The target was a GIY-YIG domain-containing protein from Bacilli.

Target sequence: MIAMNPLIREKLLLLPELPGCYLMEDLSGNVISVGKAKRLKRRVHSYFTGMHHPKTAKLVSEISNFTFIVTSSNVDALILEMHLIKRYRPKFNRLLKDDISSHPD

Starting nanobody sequence: EVQLVESGGGLVRAGGSLRLSCAASLRSSGLTIITSGWFRQDPGKEREFVAAINWISGSTSYPDSVKGRFTISKDNARNAVYLQMNNLKPEDTAVYYCAVIAQNIVTLLVSLYWGQGTQVTVSS

Predicted structure:
């Protein structure tokens, strides 16, 4: 049984199907994950429905709130995501950031 | 900052109609409405979703309980959203709340705003 807090439910119902970024927050207000989407509503809704890989399930268990930013294009969402990850250094994004960042000798 | 004022509620017999209005004041510079919606609440219960409209695409959504009976619409010039409620039933009795998601065009921050509510009472 997924116990979804009413604020998340209300925001999910009002989310637009537009490109942008989402920021997942824990109970203390820390940004713990940042992502981008071509369709914000579909992407963010997927975190709160269905079964998830263990890593994603752990993230979902820590989410207490979220916010989002609508962008004018998918390209702008990509650029914004990069800036937000660098700004917040969210704990659930660190592995992906390290995988992307190569270390040529 | 967004201020929301609902109007148009009242008492109506089952089978009747009401039109709710929600006027948004966006005098805090740089805000743009992304989504408007209506929720309703019985005492002691959680707010129930009623309708939403996207201000960019015009797309609407409704739960099955009101689909076909309720219609949400907007007026861009007046920053207003409306809920046309037809074929009302006693179970539609509730306080109806306007909700708006607005984005600041400078900071990009998004916030959810609520009105104070308007009572709709449907008598048998």
């Amino acid at each position: 049984m997924i116990a979804m807090n009413p604020l998340i439910r209300e925001k999910l119902l009002l989310l637009p199907e537009l490109p942008g970024c989402y920021l997942m927050e824990d109970l203390s207000g820390n940004v713990i994950s940042v992502g981008k989407a071509k369709r914000l509503k579909r992407r963010v809704h997927s975190y709160f429905t269905g079964m998830h890989h263990p890593k994603t399930a752990k993230l979902v268990s820590e989410i207490s709130n979220f916010t989002f930013i609508v962008t004018s294009s998918n390209v702008d969402a990509l650029i914004l995501e990069m800036h937000l990850i660098k700004r917040y250094r969210p704990k659930f994004n660190r592995l992906l950031k390290d995988d992307i960042s190569s270390h040529p000798d | 900052e967004v201020q929301l004022v609902e109007s148009g509620g009242g008492l109506v017999r089952a089978g009747g109609s009401l039109r709710l209005s929600c006027a948004a004041s966006l005098r805090s510079s740089g805000l743009t409405i992304i989504t408007s919606g209506w929720f309703r609440q019985d005492p002691g219960k959680e707010r129930e979703f009623v309708a939403a409209i996207n201000w960019i695409s015009g797309s609407t959504s409704y739960p099955d309980s009101v689909k076909g009976r309720f219609t949400i619409s907007k007026d861009n010039a007046r920053n207003a959203v409306y809920l046309q409620m037809n074929n009302l039933k006693p179970e539609d009795t509730a306080v109806y709340y306007c909700a708006v998601i607005a984005q600041n065009i400078v900071t990009l921050l998004v916030s959810l705003y609520w009105g104070q509510g308007t009572q709709v009472t449907v008598s048998s």

Every structure here was computed, and every verdict on binding is a prediction drawn from a modelled interface rather than a measurement.

## Round 1: Positions 35, 99 and 112

With T35->I, A99->P and L112->R, the nanobody scored far below the starting design. In CDR1, T35 had rested against target L14 and hydrogen-bonded to its backbone, a bond that isoleucine's side chain cannot make. In CDR3, A99 had grazed the same leucine, and L112 had brushed target L7, K11 and L14. The variant could not be placed reliably, and no single mutation could be blamed.

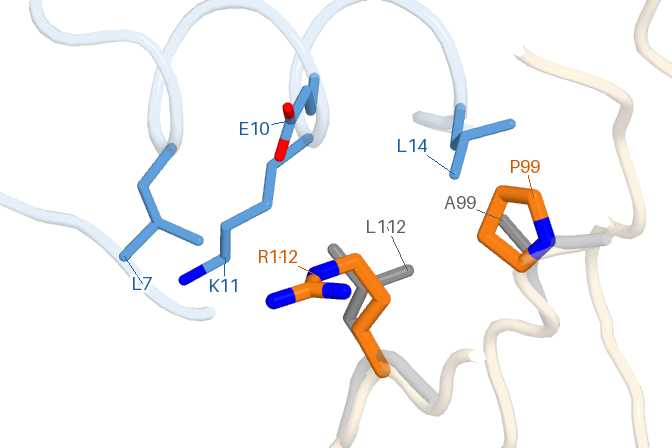
L112->R and A99->P laid onto the earlier pose near target L7, E10, K11 and L14, with old side chains gray, new ones orange and target residues blue. Here and below, any dashes link polar atoms that lie close in one sampled model; the text goes by what most predictions agree on, which may be fewer bonds.

## Round 2: Position 37

G37->A, in CDR1, was predicted to be strongly deleterious. The glycine had lightly touched target L14, and with alanine no convincing complex emerged. There may have been no room for even a methyl group, or the backbone may have needed glycine's flexibility.

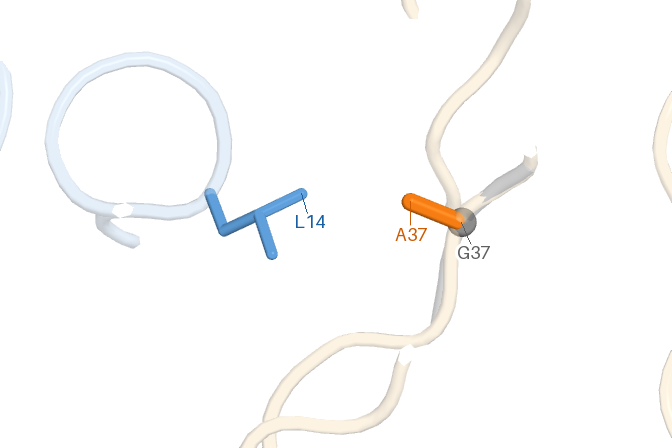
G37->A beside target L14.

## Round 3: Positions 34, 35 and 54

Combining I34->A, T35->P and N54->K gave a much poorer predicted binder. In CDR1, I34 had packed against target P16 and V70, while N54 in CDR2 had skimmed target P16 and L18. The variant's placement was uncertain, but alanine offers less hydrophobic surface and proline lacks threonine's hydroxyl, so either could have contributed.

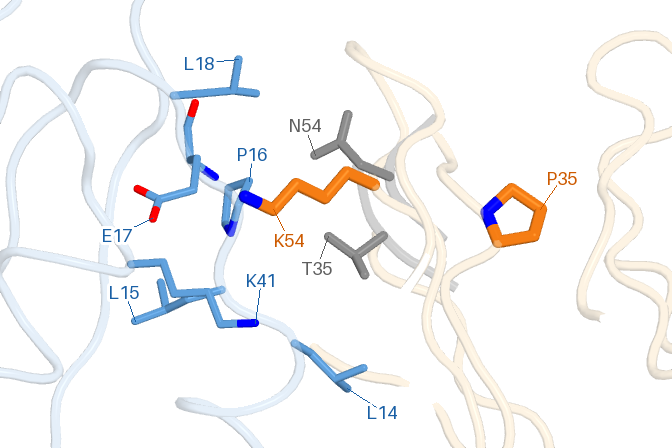
T35->P and N54->K laid onto the earlier pose, with target L14 through L18 and K41.

## Round 4: Position 61

The CDR2 mutation S61->Y was predicted to be neutral and was not kept. A glancing contact with target K41 gave way to one with target E17, and binder R47 gained a salt bridge to target E10. The position seemed peripheral enough to accept a ring without profiting from it.

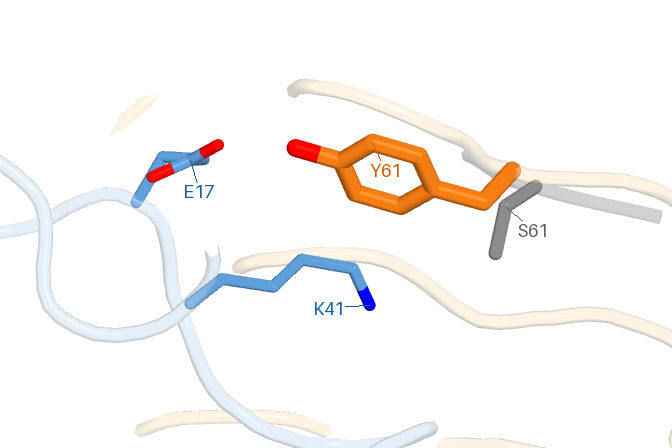
S61->Y with target E17 and K41.

## Round 5: Positions 35, 36 and 112

After T35->I, S36->W and L112->W, the modelled interface deteriorated sharply. All three original residues had touched target L14, though S36 and L112 did so only faintly. No dependable arrangement was found. Crowding by the tryptophans and loss of the threonine hydrogen bond were both plausible causes.

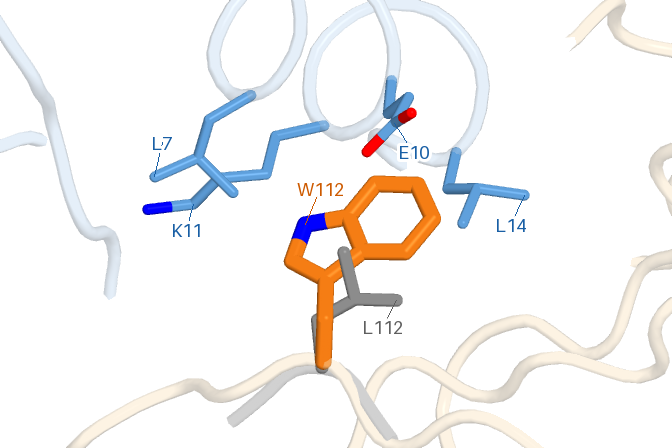
L112->W laid onto the earlier pose near target L7, E10, K11 and L14.

## Round 6: Positions 61, 101 and 108

A variant carrying S61->P, I101->V and L108->I scored far below the starting design. In CDR3, I101 had lain against target L14 and F68, and L108 against target I69. Shortening one and reshaping the other might have spoiled that fit, or proline might have distorted CDR2. Without a trustworthy model of the complex, the cause stayed open.

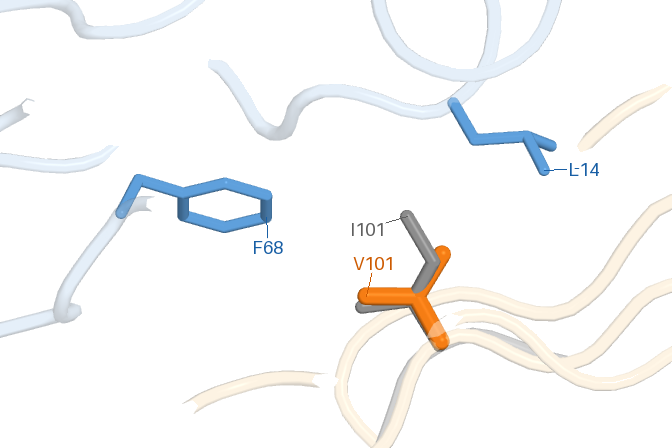
I101->V with target L14 and F68.

## Round 7: Position 52

A52->L, in CDR2, made the nanobody a far poorer predicted binder. Alanine had just reached target L13 and L14, and the leucine variant had no well-defined position on the target. Although leucine matched these neighbours chemically, it was probably too large for the space.

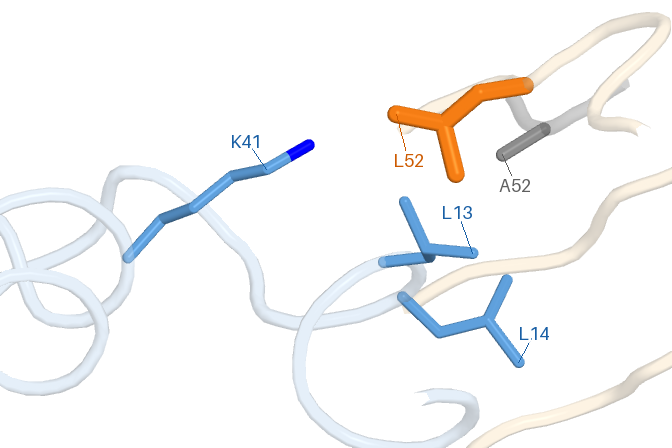
A52->L with target L13, L14 and K41.

## Round 8: Positions 35, 103 and 112

Together, T35->H, Q103->L and L112->A were predicted to be highly deleterious. Q103 in CDR3 had hydrogen-bonded to the backbone of target V70, as T35 had to that of target L14. Replacing both polar side chains may have unseated the binder, though its new contacts could not be established.

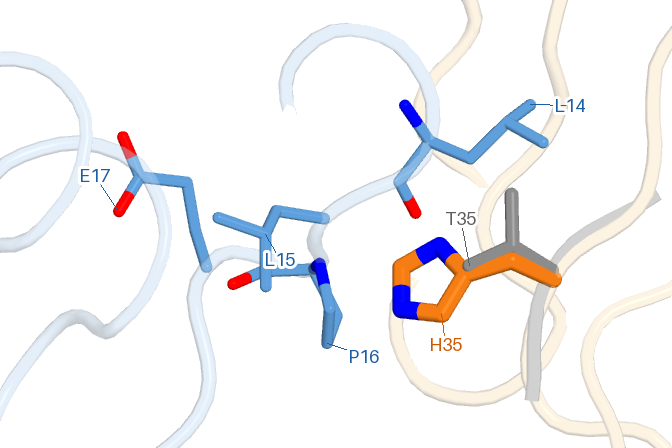
T35->H laid onto the earlier pose beside target L14, L15, P16 and E17.

## Round 9: Positions 34, 99 and 101

With I34->R, A99->V and I101->N, the modelled interface deteriorated severely. The isoleucines had covered a nonpolar patch formed by target L14, P16, F68 and V70, and no credible complex remained. Charged and polar groups are costly to bury on such a surface, and valine may also have crowded target L14.

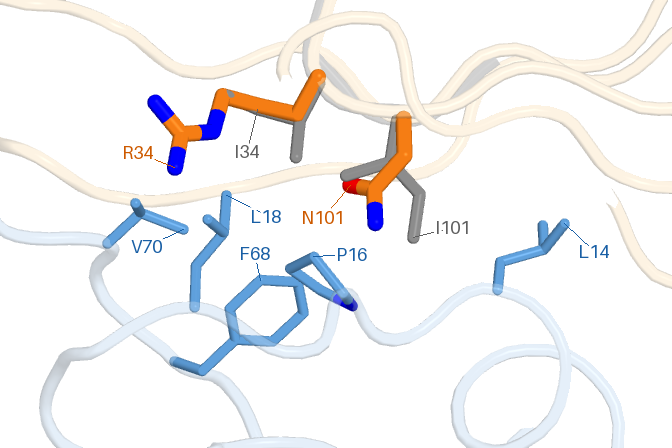
I34->R and I101->N laid onto the earlier pose, with target L14, P16, L18, F68 and V70.

## Round 10: Positions 37, 101 and 108

The set G37->P, I101->P and L108->M scored far below the starting design, still the best design so far. G37 and I101 had met target L14, and L108 had met target I69. The prolines may have disrupted the binder's backbone, but the variant's orientation was unresolved and methionine's own effect unknown.

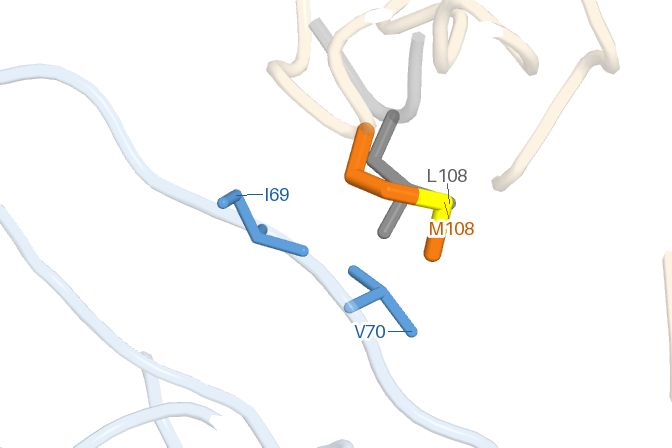
L108->M near target I69 and V70.

## Round 11: Position 108

L108->K yielded a poorer predicted binder. Lysine still lay against target I69, binder L109 joined it there, and the backbone of binder V110 gained a hydrogen bond to target T67. These contacts did not explain the decline, although a charge may have suited this nonpolar spot less well than leucine.

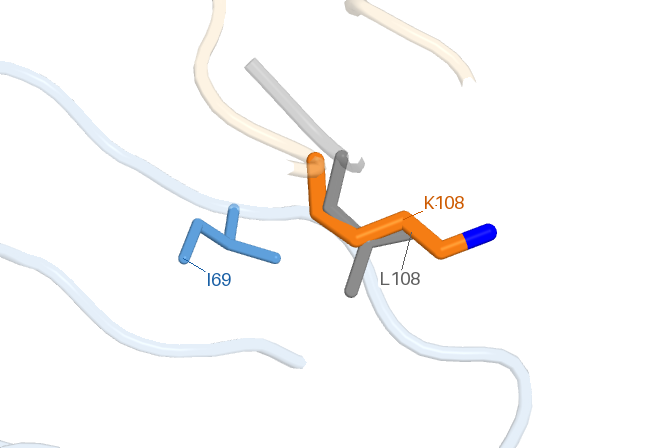
L108->K beside target I69.

## Round 12: Position 110

On making V110->S in CDR3, the modelled interface improved, and this variant became the best design so far. Valine had simply packed against target F68. Serine kept that contact, hydrogen-bonded to the F68 backbone through both its hydroxyl and its own backbone, and made a backbone hydrogen bond to target T67. Binder L109 also settled against target I69. A small polar residue probably let the loop draw close enough to pair with the target strand.

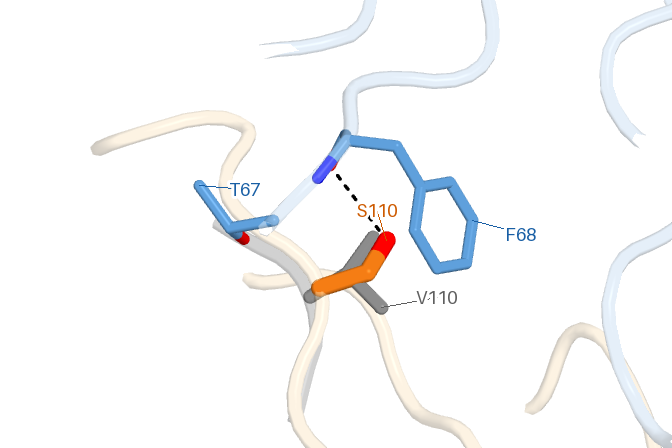
V110->S with target T67 and F68.

## Round 13: Position 109

Added to the S110 design, L109->A was predicted to be neutral and was set aside. Packing against target I69 dwindled to a faint touch on target F68, and binder S110 lost its backbone bond to target T67. Binder Q103 gained packing against target I69, perhaps compensating.

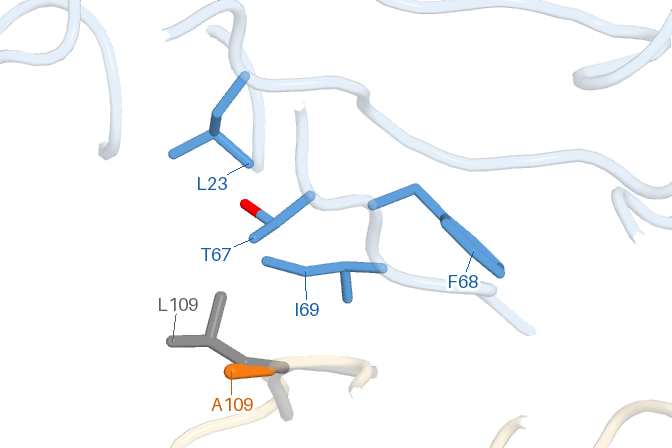
L109->A with target L23, T67, F68 and I69.

## Round 14: Positions 57, 107 and 109

S57->T, T107->R and L109->A together scored above the best design so far, and all were carried forward with S110. In CDR2, T57 brushed target L18, where serine had made no lasting contact. Position 107 in CDR3 had no stable target partner before or after. A109 only skimmed target T67, F68 and I69, while binder Q103 again packed against I69. Since L109->A alone had been neutral, the gain presumably involved one or both of the other mutations, but their contacts offered little explanation.

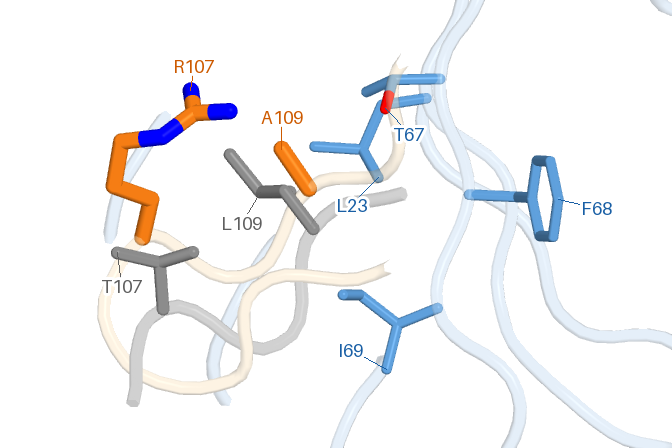
L109->A and T107->R, with target L23, T67, F68 and I69.

## Round 15: Position 35

T35->S scored about level with the best design so far and was not adopted. Serine preserved the hydrogen bond to the backbone of target L14 but gave up the packing there. Binder I34 lost its packing against target V70, while binder L112 gained some against target E10. The hydroxyl thus appeared to matter more than the methyl group.

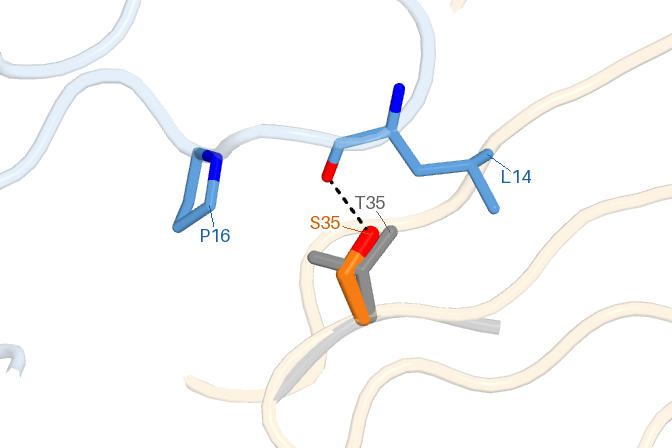
T35->S with target L14 and P16.

## Round 16: Position 106

V106->A, in CDR3, left predicted binding essentially unchanged and was not retained. Neither side chain engaged the target consistently, which probably explained the tolerance. A new hydrogen bond from binder S110 to target T67 brought no evident benefit.

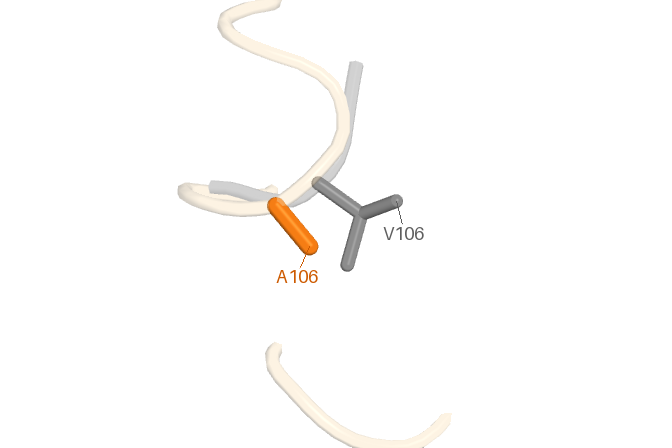
V106->A, with no target residue near enough to be drawn.

## The resulting design

The best design overall came from round 14. It carried S57->T, T107->R, L109->A and V110->S, had a confidently modelled interface, and was a far better predicted binder than the starting nanobody.

Final sequence: EVQLVESGGGLVRAGGSLRLSCAASLRSSGLTIITSGWFRQDPGKEREFVAAINWITGSTSYPDSVKGRFTISKDNARNAVYLQMNNLKPEDTAVYYCAVIAQNIVRLASSLYWGQGTQVTVSS

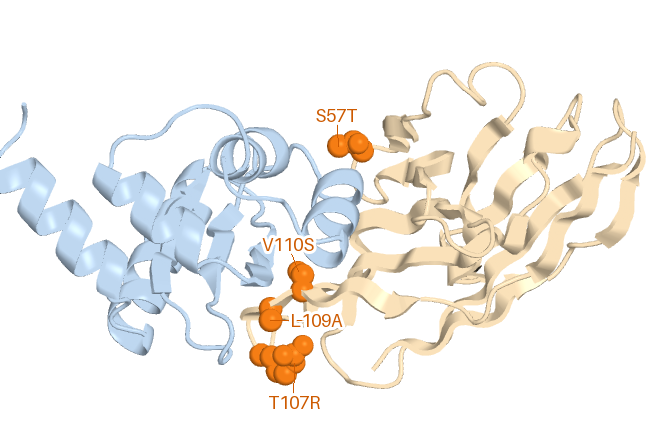
The whole final complex, with the target pale blue, the binder pale orange and the side chains that differ from the start as orange spheres.

## What the predictions favored

The predictions favored hydrophobic cover across a target helix, the adjoining loop and a strand. Binder framework residues F39, F49 and W114 covered the helix around target E10, L13 and L14. Binder I34 and I101 spanned target L14, P16, F68 and V70, binder I56 met target L18, and binder L108 lay against target I69 and L80. Of these positions, only 108 was changed alone, and leucine was preferred to lysine.

Polar side chains were favored where they could reach the target's backbone: threonine or serine at binder position 35 for target L14, glutamine at 103 for target V70, and serine at 110 for target F68. That serine was the only mutation shown to be beneficial on its own in the predictions.

Binder positions 61, 106 and 109 tolerated the substitutions tried. The predictions argued against added bulk at binder G37 and A52, both close to target L14. Less certainly, because those mutations came in groups, they also disfavored prolines at the interface, loss of the hydroxyl at 35, and charged or polar replacements for binder I34 and I101.